Mutating a minibinder against a RimI-like acetylase

The target was a ribosomal protein S18 acetylase RimI-like enzyme from Promicromonosporaceae.

Target sequence: MVRTLGRSDAAHDILEELPEWFGIDRFTYEYVEAAAKFPNYVAVAAPEASPGSAPPGSSGPGVGADGGAISTEDVLGVLLLDQRYPTSAEVHLLAVRRKHHRAGIGRTLLERVEDDLRAQGVRLLSVKTFGPSAPDPGFDQTRAFYSAVGFHPVEEFPDLWVDSPCLLMVKAL

Starting minibinder sequence: MFTLKELFDIVRDLAPKMGDDLGKYLNEKVPEAKNVDEFIEALAKVPGGKKARQLVRVFKKLVEILN

Predicted starting complex, target first:
């Protein structure tokens, strides 16, 4: 399930699971602040198929479609969308909980974002990620994921980010 | 086909992050360029070389990928 909701708590929780990609210092804090500013897309675990039951074990802040709280633990992944121009947008963050990697959650989040953007007349989606000049197995997987879902590499910027190469990738919508 | 303006928005976002003078120069030149080739020629005239050449590569790559 994918929703657009301000979920800084979910973004923080997920990023703390993923230090290999995001570290645990000011980058995490900056993404948490961004979650309050940018549209959020969240993948939510499906509730149990039980007639008339409240969601079991809810334990965090948030608002669900059924009027109950959505627990932070039930948010499986988050995408923060930066929509700067009428015809283009950027994936500012895409993060999925470690135990749910390779379950198609990242693709599902992107498909929902792309559908919404197409409906608005947005024609171009970009992302910035770690560049290949600094080899890292986790970021090799990240670039492979973006390529598999139709992003094309444009240029690596060695000094756009402090201490990290930045690769710009784009997809036509 | 993507228009010059649509492709420019990505370059316009990058240029200030690469250098204040480059961002200012691009904002002055985009309204004057009528097509991709004129825009590339304008970028080639920017002093300071490496960053302007990098933006030319970005723009050419965008045209290649998207058109």
């Amino acid at each position: 399930m994918v929703r657009t909701l301000g979920r800084s708590d979910a973004a923080h929780d997920i990023l703390e699971e993923l230090p290999e990609w995001f570290g645990i210092d000011r980058f995490t804090y900056e993404y948490v602040e961004a979650a309050a500013k940018f549209p959020n897309y969240v993948a939510v675990a499906a509730p149990e198929a039980s007639p008339g039951s409240a969601p079991p074990g809810s334990s965090g802040p948030g608002v669900g479609a059924d009027g109950g709280a959505i627990s932070t633990e039930d948010v499986l992944g988050v995408l923060l969308l930066d929509q700067r121009y009428p015809t283009s947008a950027e994936v500012h963050l895409l993060a999925v909980r470690r135990k749910h990697h390779r379950a198609g959650i990242g693709r599902t989040l992107l498909e929902r974002v792309e559908d919404d953007l197409r409906a608005q007349g947005v024609r171009l989606l970009s992302v910035k990620t770690f560049g290949p000049s600094a080899p890292d197995p986790g970021f090799d997987q990240t670039r492979a994921f973006y390529s598999a879902v139709g992003f094309h590499p444009v240029e690596e910027f060695p000094d756009l980010w402090v201490d990290s190469p930045c690769l710009l990738m784009v997809k036509a919508l | 086909m993507f228009t010059l303006k649509e492709l420019f928005d990505i370059v316009r976002d990058l240029a200030p992050k690469m250098g204040d003078d480059l961002g200012k120069y691009l904002n002055e030149k985009v309204p004057e360029a009528k097509n991709v080739d004129e825009f590339i020629e304008a970028l080639a005239k920017v002093p300071g070389g490496k960053k302007a050449r990098q933006l030319v590569r970005v723009f050419k790559k965008l045209v290649e990928i998207l058109n």

All structures and binding changes described here were predicted by computation, and none was observed in an experiment.

The first candidate combined R57E and I65S, and its predicted affinity fell far below that of the starting template. Both positions lay on binder helix 4, where R57 had formed a salt bridge with target E155 and I65 had rested against target H152 and V170. The mutant could not be placed reliably on the target. A glutamate might repel E155, and a serine would offer little hydrophobic surface, but the two effects could not be separated. Neither mutation was kept.

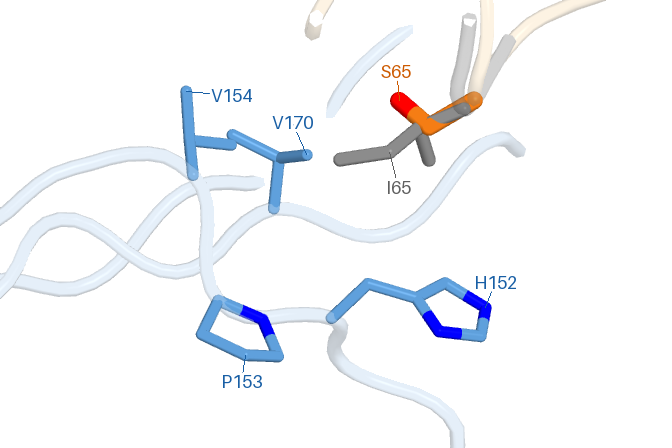
Binder mutation I65S near target H152, V154 and V170, with the old side chain in gray, the new one in orange and target residues in blue. Throughout, dashed lines are the polar contacts of just the one model drawn; the discussion ignores those that don't recur across predictions.

L14I, on binder helix 1, was predicted to be neutral. Leucine had touched target F157, and isoleucine preserved that contact while also reaching target L168. This hydrophobic patch apparently accepted either shape, and the added contact brought no clear advantage. The template stayed as it was.

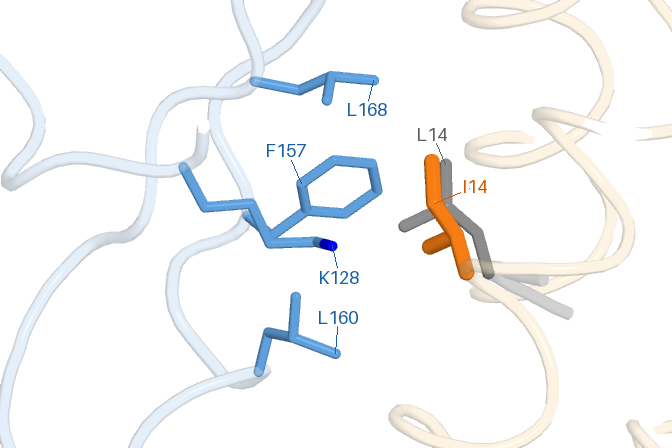
Binder mutation L14I beside target F157, L160 and L168.

A candidate carrying E6L and R12E, both on helix 1, ranked lower than the template. Binder E6 had lain against target T87 and R123, forming a salt bridge with the latter, whereas binder R12 had only grazed target Y85. No dependable model of the new complex emerged. Leucine cannot form a salt bridge, which offered a plausible explanation, although the charge reversal at position 12 may also have mattered. The pair was discarded.

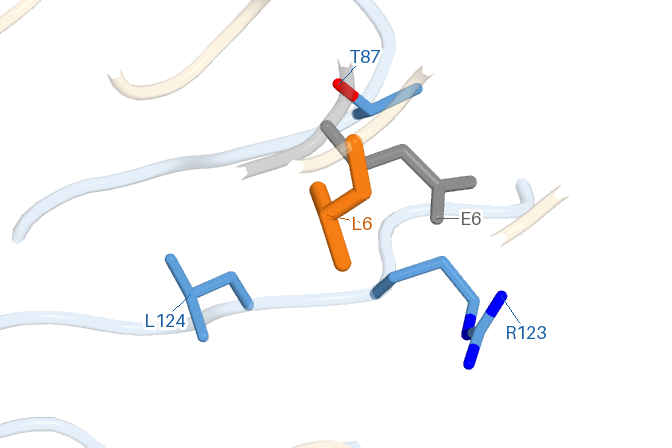
Binder mutation E6L with target T87, R123 and L124.

With L14A, predicted affinity fell. Alanine contacted target L168 but no longer reached target F157. Binder K17 also ceased to sit near the like charges of target R84 and K128, yet any relief was evidently insufficient. Taken with the isoleucine result, this suggested that position 14 needed a sizeable hydrophobic side chain, and L14 was retained.

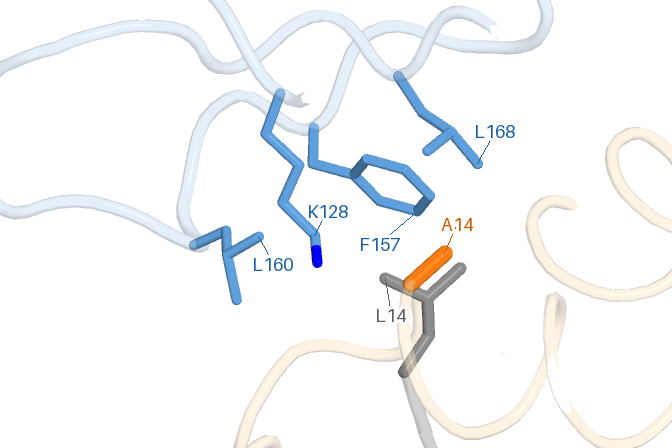
Binder mutation L14A with target K128, F157 and L168.

D9Q, on helix 1, was predicted to stabilize the complex. Aspartate had leaned on target Y85, while glutamine lay against P86 and T87 in the same target loop. Its neighbours adjusted too: binder I10 met target T87, and binder D13 gained contact with target P86 and a hydrogen bond to the T87 backbone. Binder M1, F2 and E6 gave up some contacts in exchange. The longer, uncharged side chain may have let the middle of the helix settle more closely against the loop. This candidate became the template.

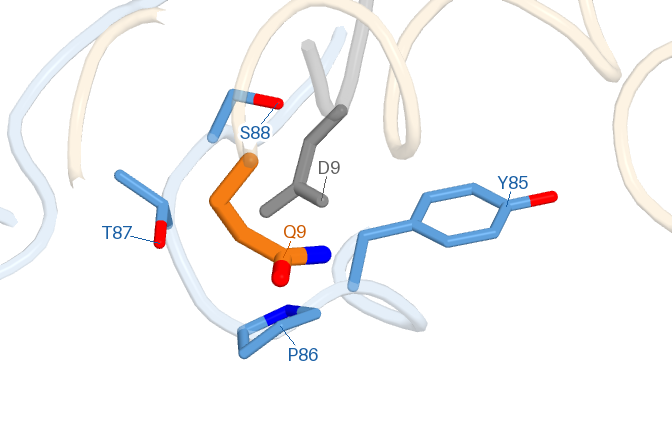
Binder mutation D9Q alongside target Y85, P86, T87 and S88.

F2I, in the binder's N-terminal loop, was predicted to be deleterious. Phenylalanine had spanned target R123 and A172, but isoleucine reached only R123. Binder E6 also lost its packing against R123, and binder Q9 parted from target P86 and T87. The ring may therefore have helped to position the start of helix 1. F2 stayed.

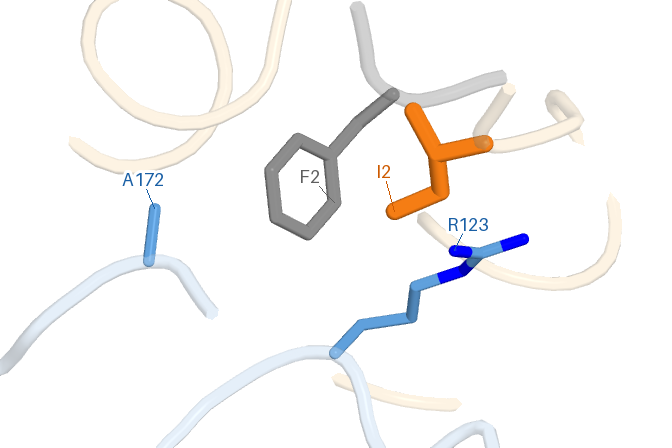
Binder mutation F2I next to target R123 and A172.

Predicted affinity fell sharply with D13H, on helix 1. In the template, the aspartate had nestled against target Y85 and P86, hydrogen bonding to the backbone of target T87 and S88 and to the S88 side chain. Histidine kept the Y85 contact and a bond to S88 but lost the backbone bonds. A compact carboxylate is well suited to accepting hydrogen bonds from backbone amides, and the bulkier ring probably could not reproduce that geometry. The mutation was rejected.

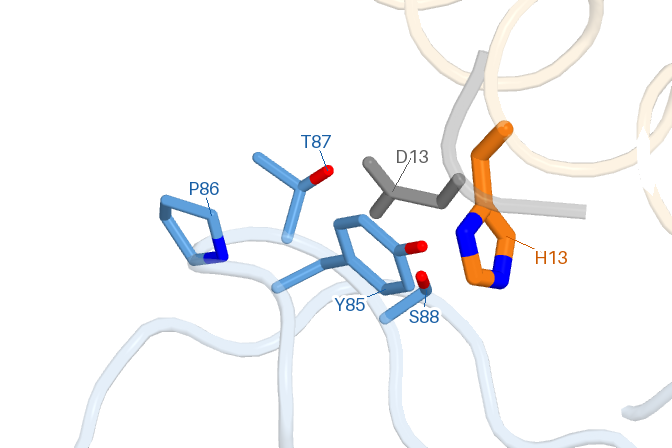
Binder mutation D13H with target Y85, P86, T87 and S88.

D13Y, at the same position, ranked lower than the template, though by less than histidine had. Tyrosine lay against target Y85 and S88 and found a hydrogen bond to the backbone of target E90. The aspartate's bonds to T87 and S88 were gone, however, as were the loop contacts of binder Q9. The new bond seemed at best a partial replacement, so D13 remained.

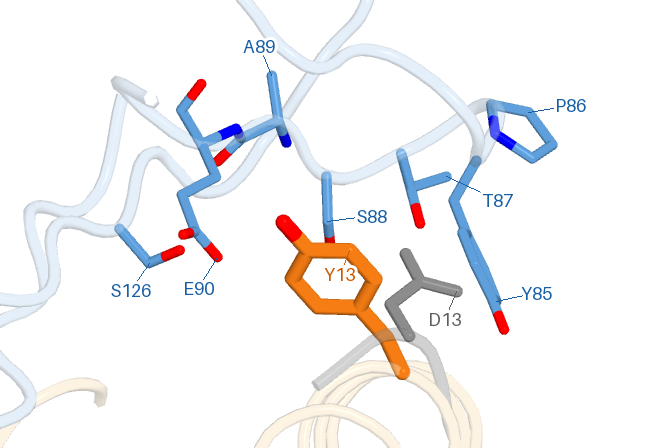
Binder mutation D13Y among target Y85, T87, S88 and E90.

Shortening an acidic side chain on helix 1 with E6D was predicted to destabilize the complex. Aspartate still formed the salt bridge with target R123 but no longer packed against that residue, and binder Q9 lost touch with target P86. Charge alone thus appeared insufficient, with glutamate's extra methylene probably supplying useful reach and contact surface. The template kept E6.

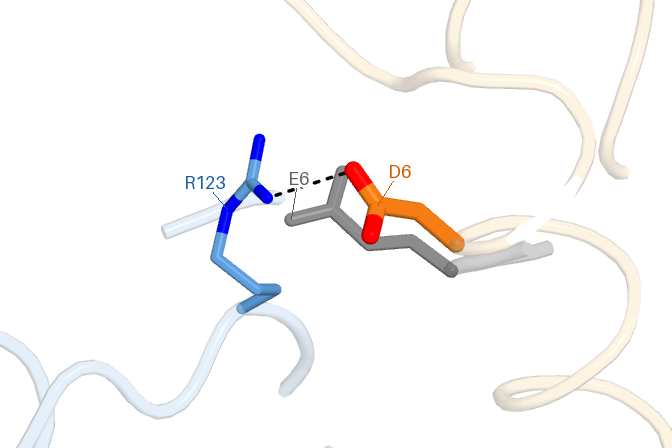
Binder mutation E6D facing target R123.

The candidate with L66A, near the end of helix 4, ranked lower. Leucine had covered target L124 and A172, whereas alanine made no lasting contact with the target, and binder L62 came away from target V170. Binder F2 and L14 picked up contacts with L124, but these apparently did not replace a large hydrophobic side chain on the target's strands. The mutation was dropped.

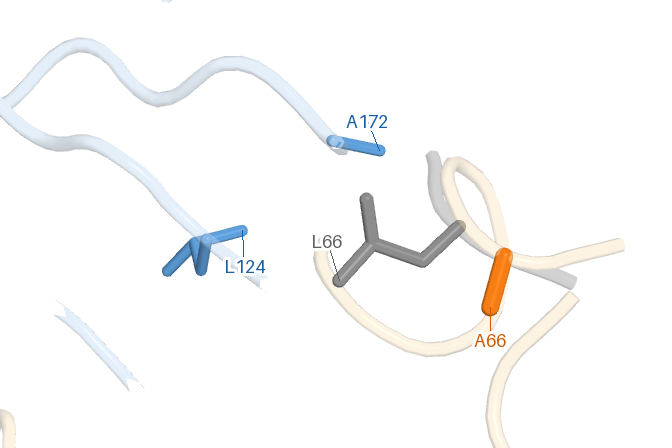
Binder mutation L66A near target L124 and A172.

Enlarging the ring in the binder's N-terminal loop with F2W lowered predicted affinity. Like isoleucine, tryptophan held on to target R123 but missed target A172, and the same packing by binder E6 and Q9 disappeared. Since a smaller and a larger replacement behaved alike, the site seemed to favor phenylalanine's particular shape. The template was unchanged.

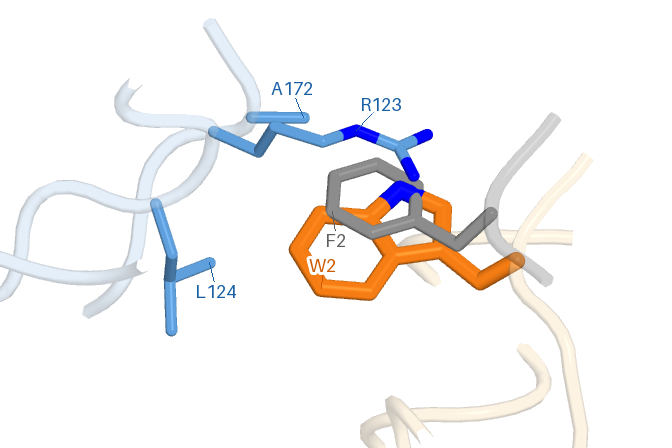
Binder mutation F2W with target R123, L124 and A172.

M1S and I10V were introduced together, and predicted affinity rose. At the binder's N-terminus, serine only brushed target R123, as methionine had. On helix 1, valine contacted target T87 and L124, just as isoleucine had. The contacts did not explain the gain, and neither mutation could be credited alone. Both joined D9Q in the template.

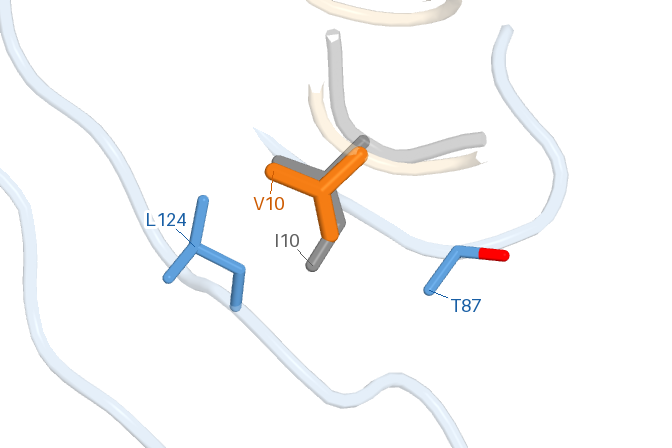
Binder mutation I10V beside target T87 and L124.

Pairing E6R with L14Q on helix 1 was predicted to be strongly deleterious. In the template, binder E6 had retained its salt bridge with target R123, while binder L14 made only glancing contact with target L124, S126 and L168. The candidate's binding mode was too uncertain to inspect. Arginine would be expected to repel R123, and glutamine would bring a polar group to a largely hydrophobic patch, so either or both could have been responsible. Neither was carried forward.

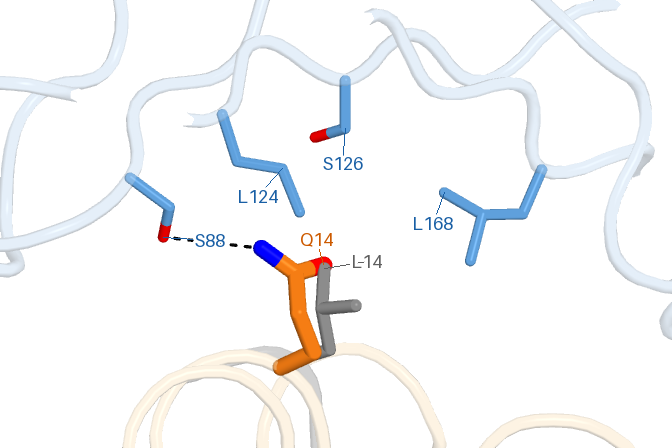
Binder mutation L14Q near target L124, S126 and L168.

V58L, on helix 4, ranked far below the template. Valine had sat against target V154 and E155, but leucine only skimmed target V154 and L168. A larger side chain making poorer contact suggested that leucine did not fit where the helix met the target strand. Even a chemically conservative exchange can be costly when space is limited. V58 was kept.

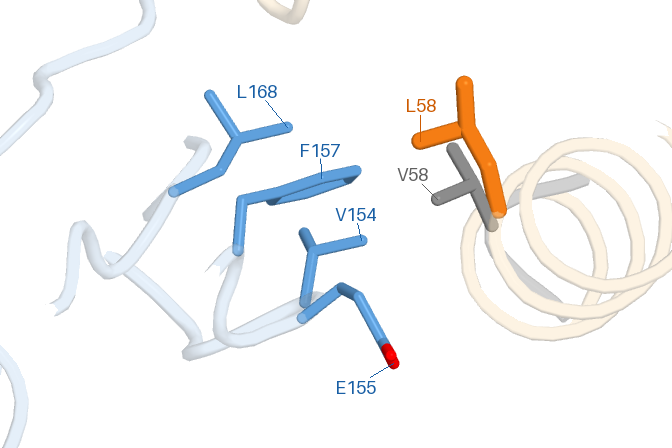
Binder mutation V58L with target V154, E155, F157 and L168.

Q54E, also on helix 4, was predicted to be beneficial. Glutamate rested on target F157, as glutamine had. Further along the helix, binder V58 gained contact with F157 and binder I65 lost contact with target V170. A small shift of the helix may have helped, but E54 formed no salt bridge, and the role of its charge remained unclear. The mutation entered the template.

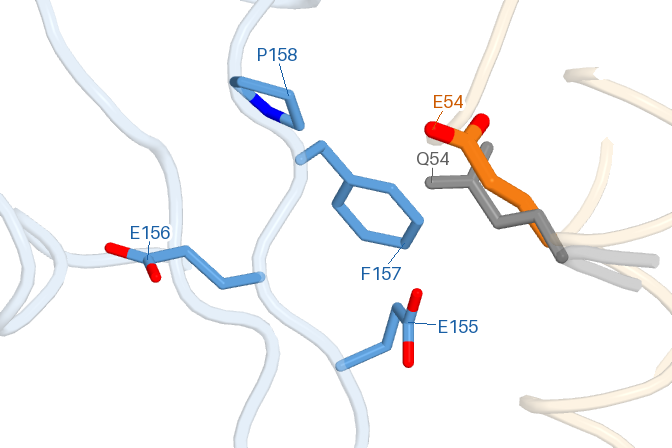
Binder mutation Q54E alongside target E155, E156, F157 and P158.

D13H was then tried on this updated template, and it was predicted to destabilize the complex severely. The aspartate had contacted target Y85, P86 and S88 and maintained its hydrogen bonds to target T87 and S88. With histidine, no trustworthy arrangement of the complex was found. The result agreed with the earlier replacements in pointing to the importance of those bonds, and D13 was retained.

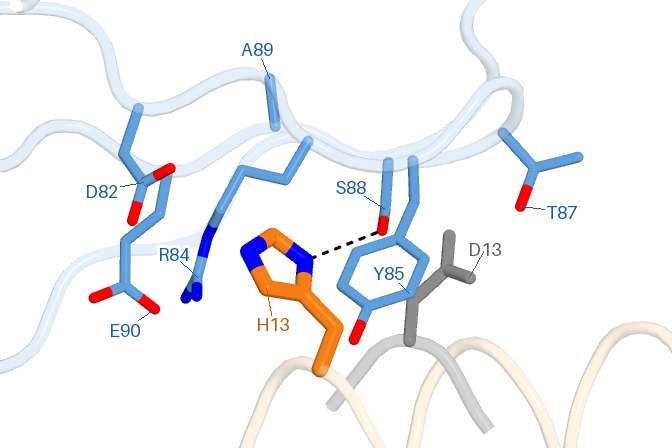
Binder mutation D13H amid target R84, Y85, T87, S88 and E90.

The best design overall carried M1S, D9Q, I10V and Q54E. It ranked far higher than the starting minibinder, and its interface was predicted with confidence.

Final minibinder sequence: SFTLKELFQVVRDLAPKMGDDLGKYLNEKVPEAKNVDEFIEALAKVPGGKKARELVRVFKKLVEILN

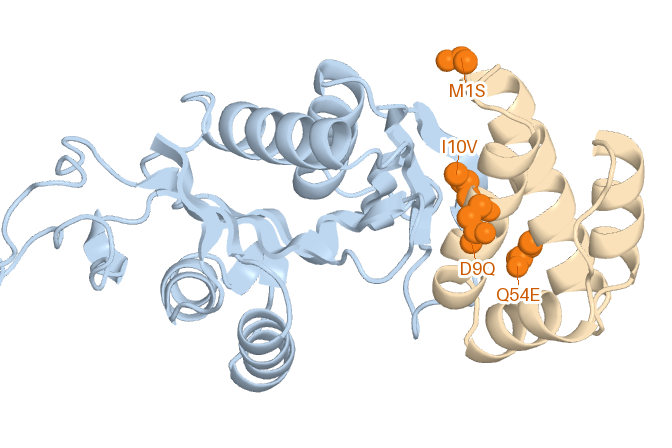
The whole final complex, with the target in pale blue, the binder in pale orange and the side chains changed by M1S, D9Q, I10V and Q54E as orange spheres.

The predictions favored a binder whose helix 1 engaged target Y85 through S88, with an aspartate at binder position 13 for hydrogen bonding and a glutamine at position 9 lying against the loop. At target R123, they preferred a glutamate at binder position 6, providing both charge and reach, and a phenylalanine at position 2 that also touched target A172. Binder S1 and V10 were favored as a pair.

Across the target's strands, the predictions favored hydrophobic side chains of the appropriate size: leucine or isoleucine at binder position 14, valine at 58, and leucine at 66 over target L124 and A172. Glutamate was preferred to glutamine at binder position 54, beside target F157. Binder R57, paired with target E155, and binder I65, against target H152, also seemed worth preserving, although they were only changed together. The changes to avoid, by these predictions, were histidine or tyrosine at binder position 13, isoleucine or tryptophan at 2, leucine at 58, shortened side chains at 6, 14 or 66, and probably charge reversals opposite target R123 and E155.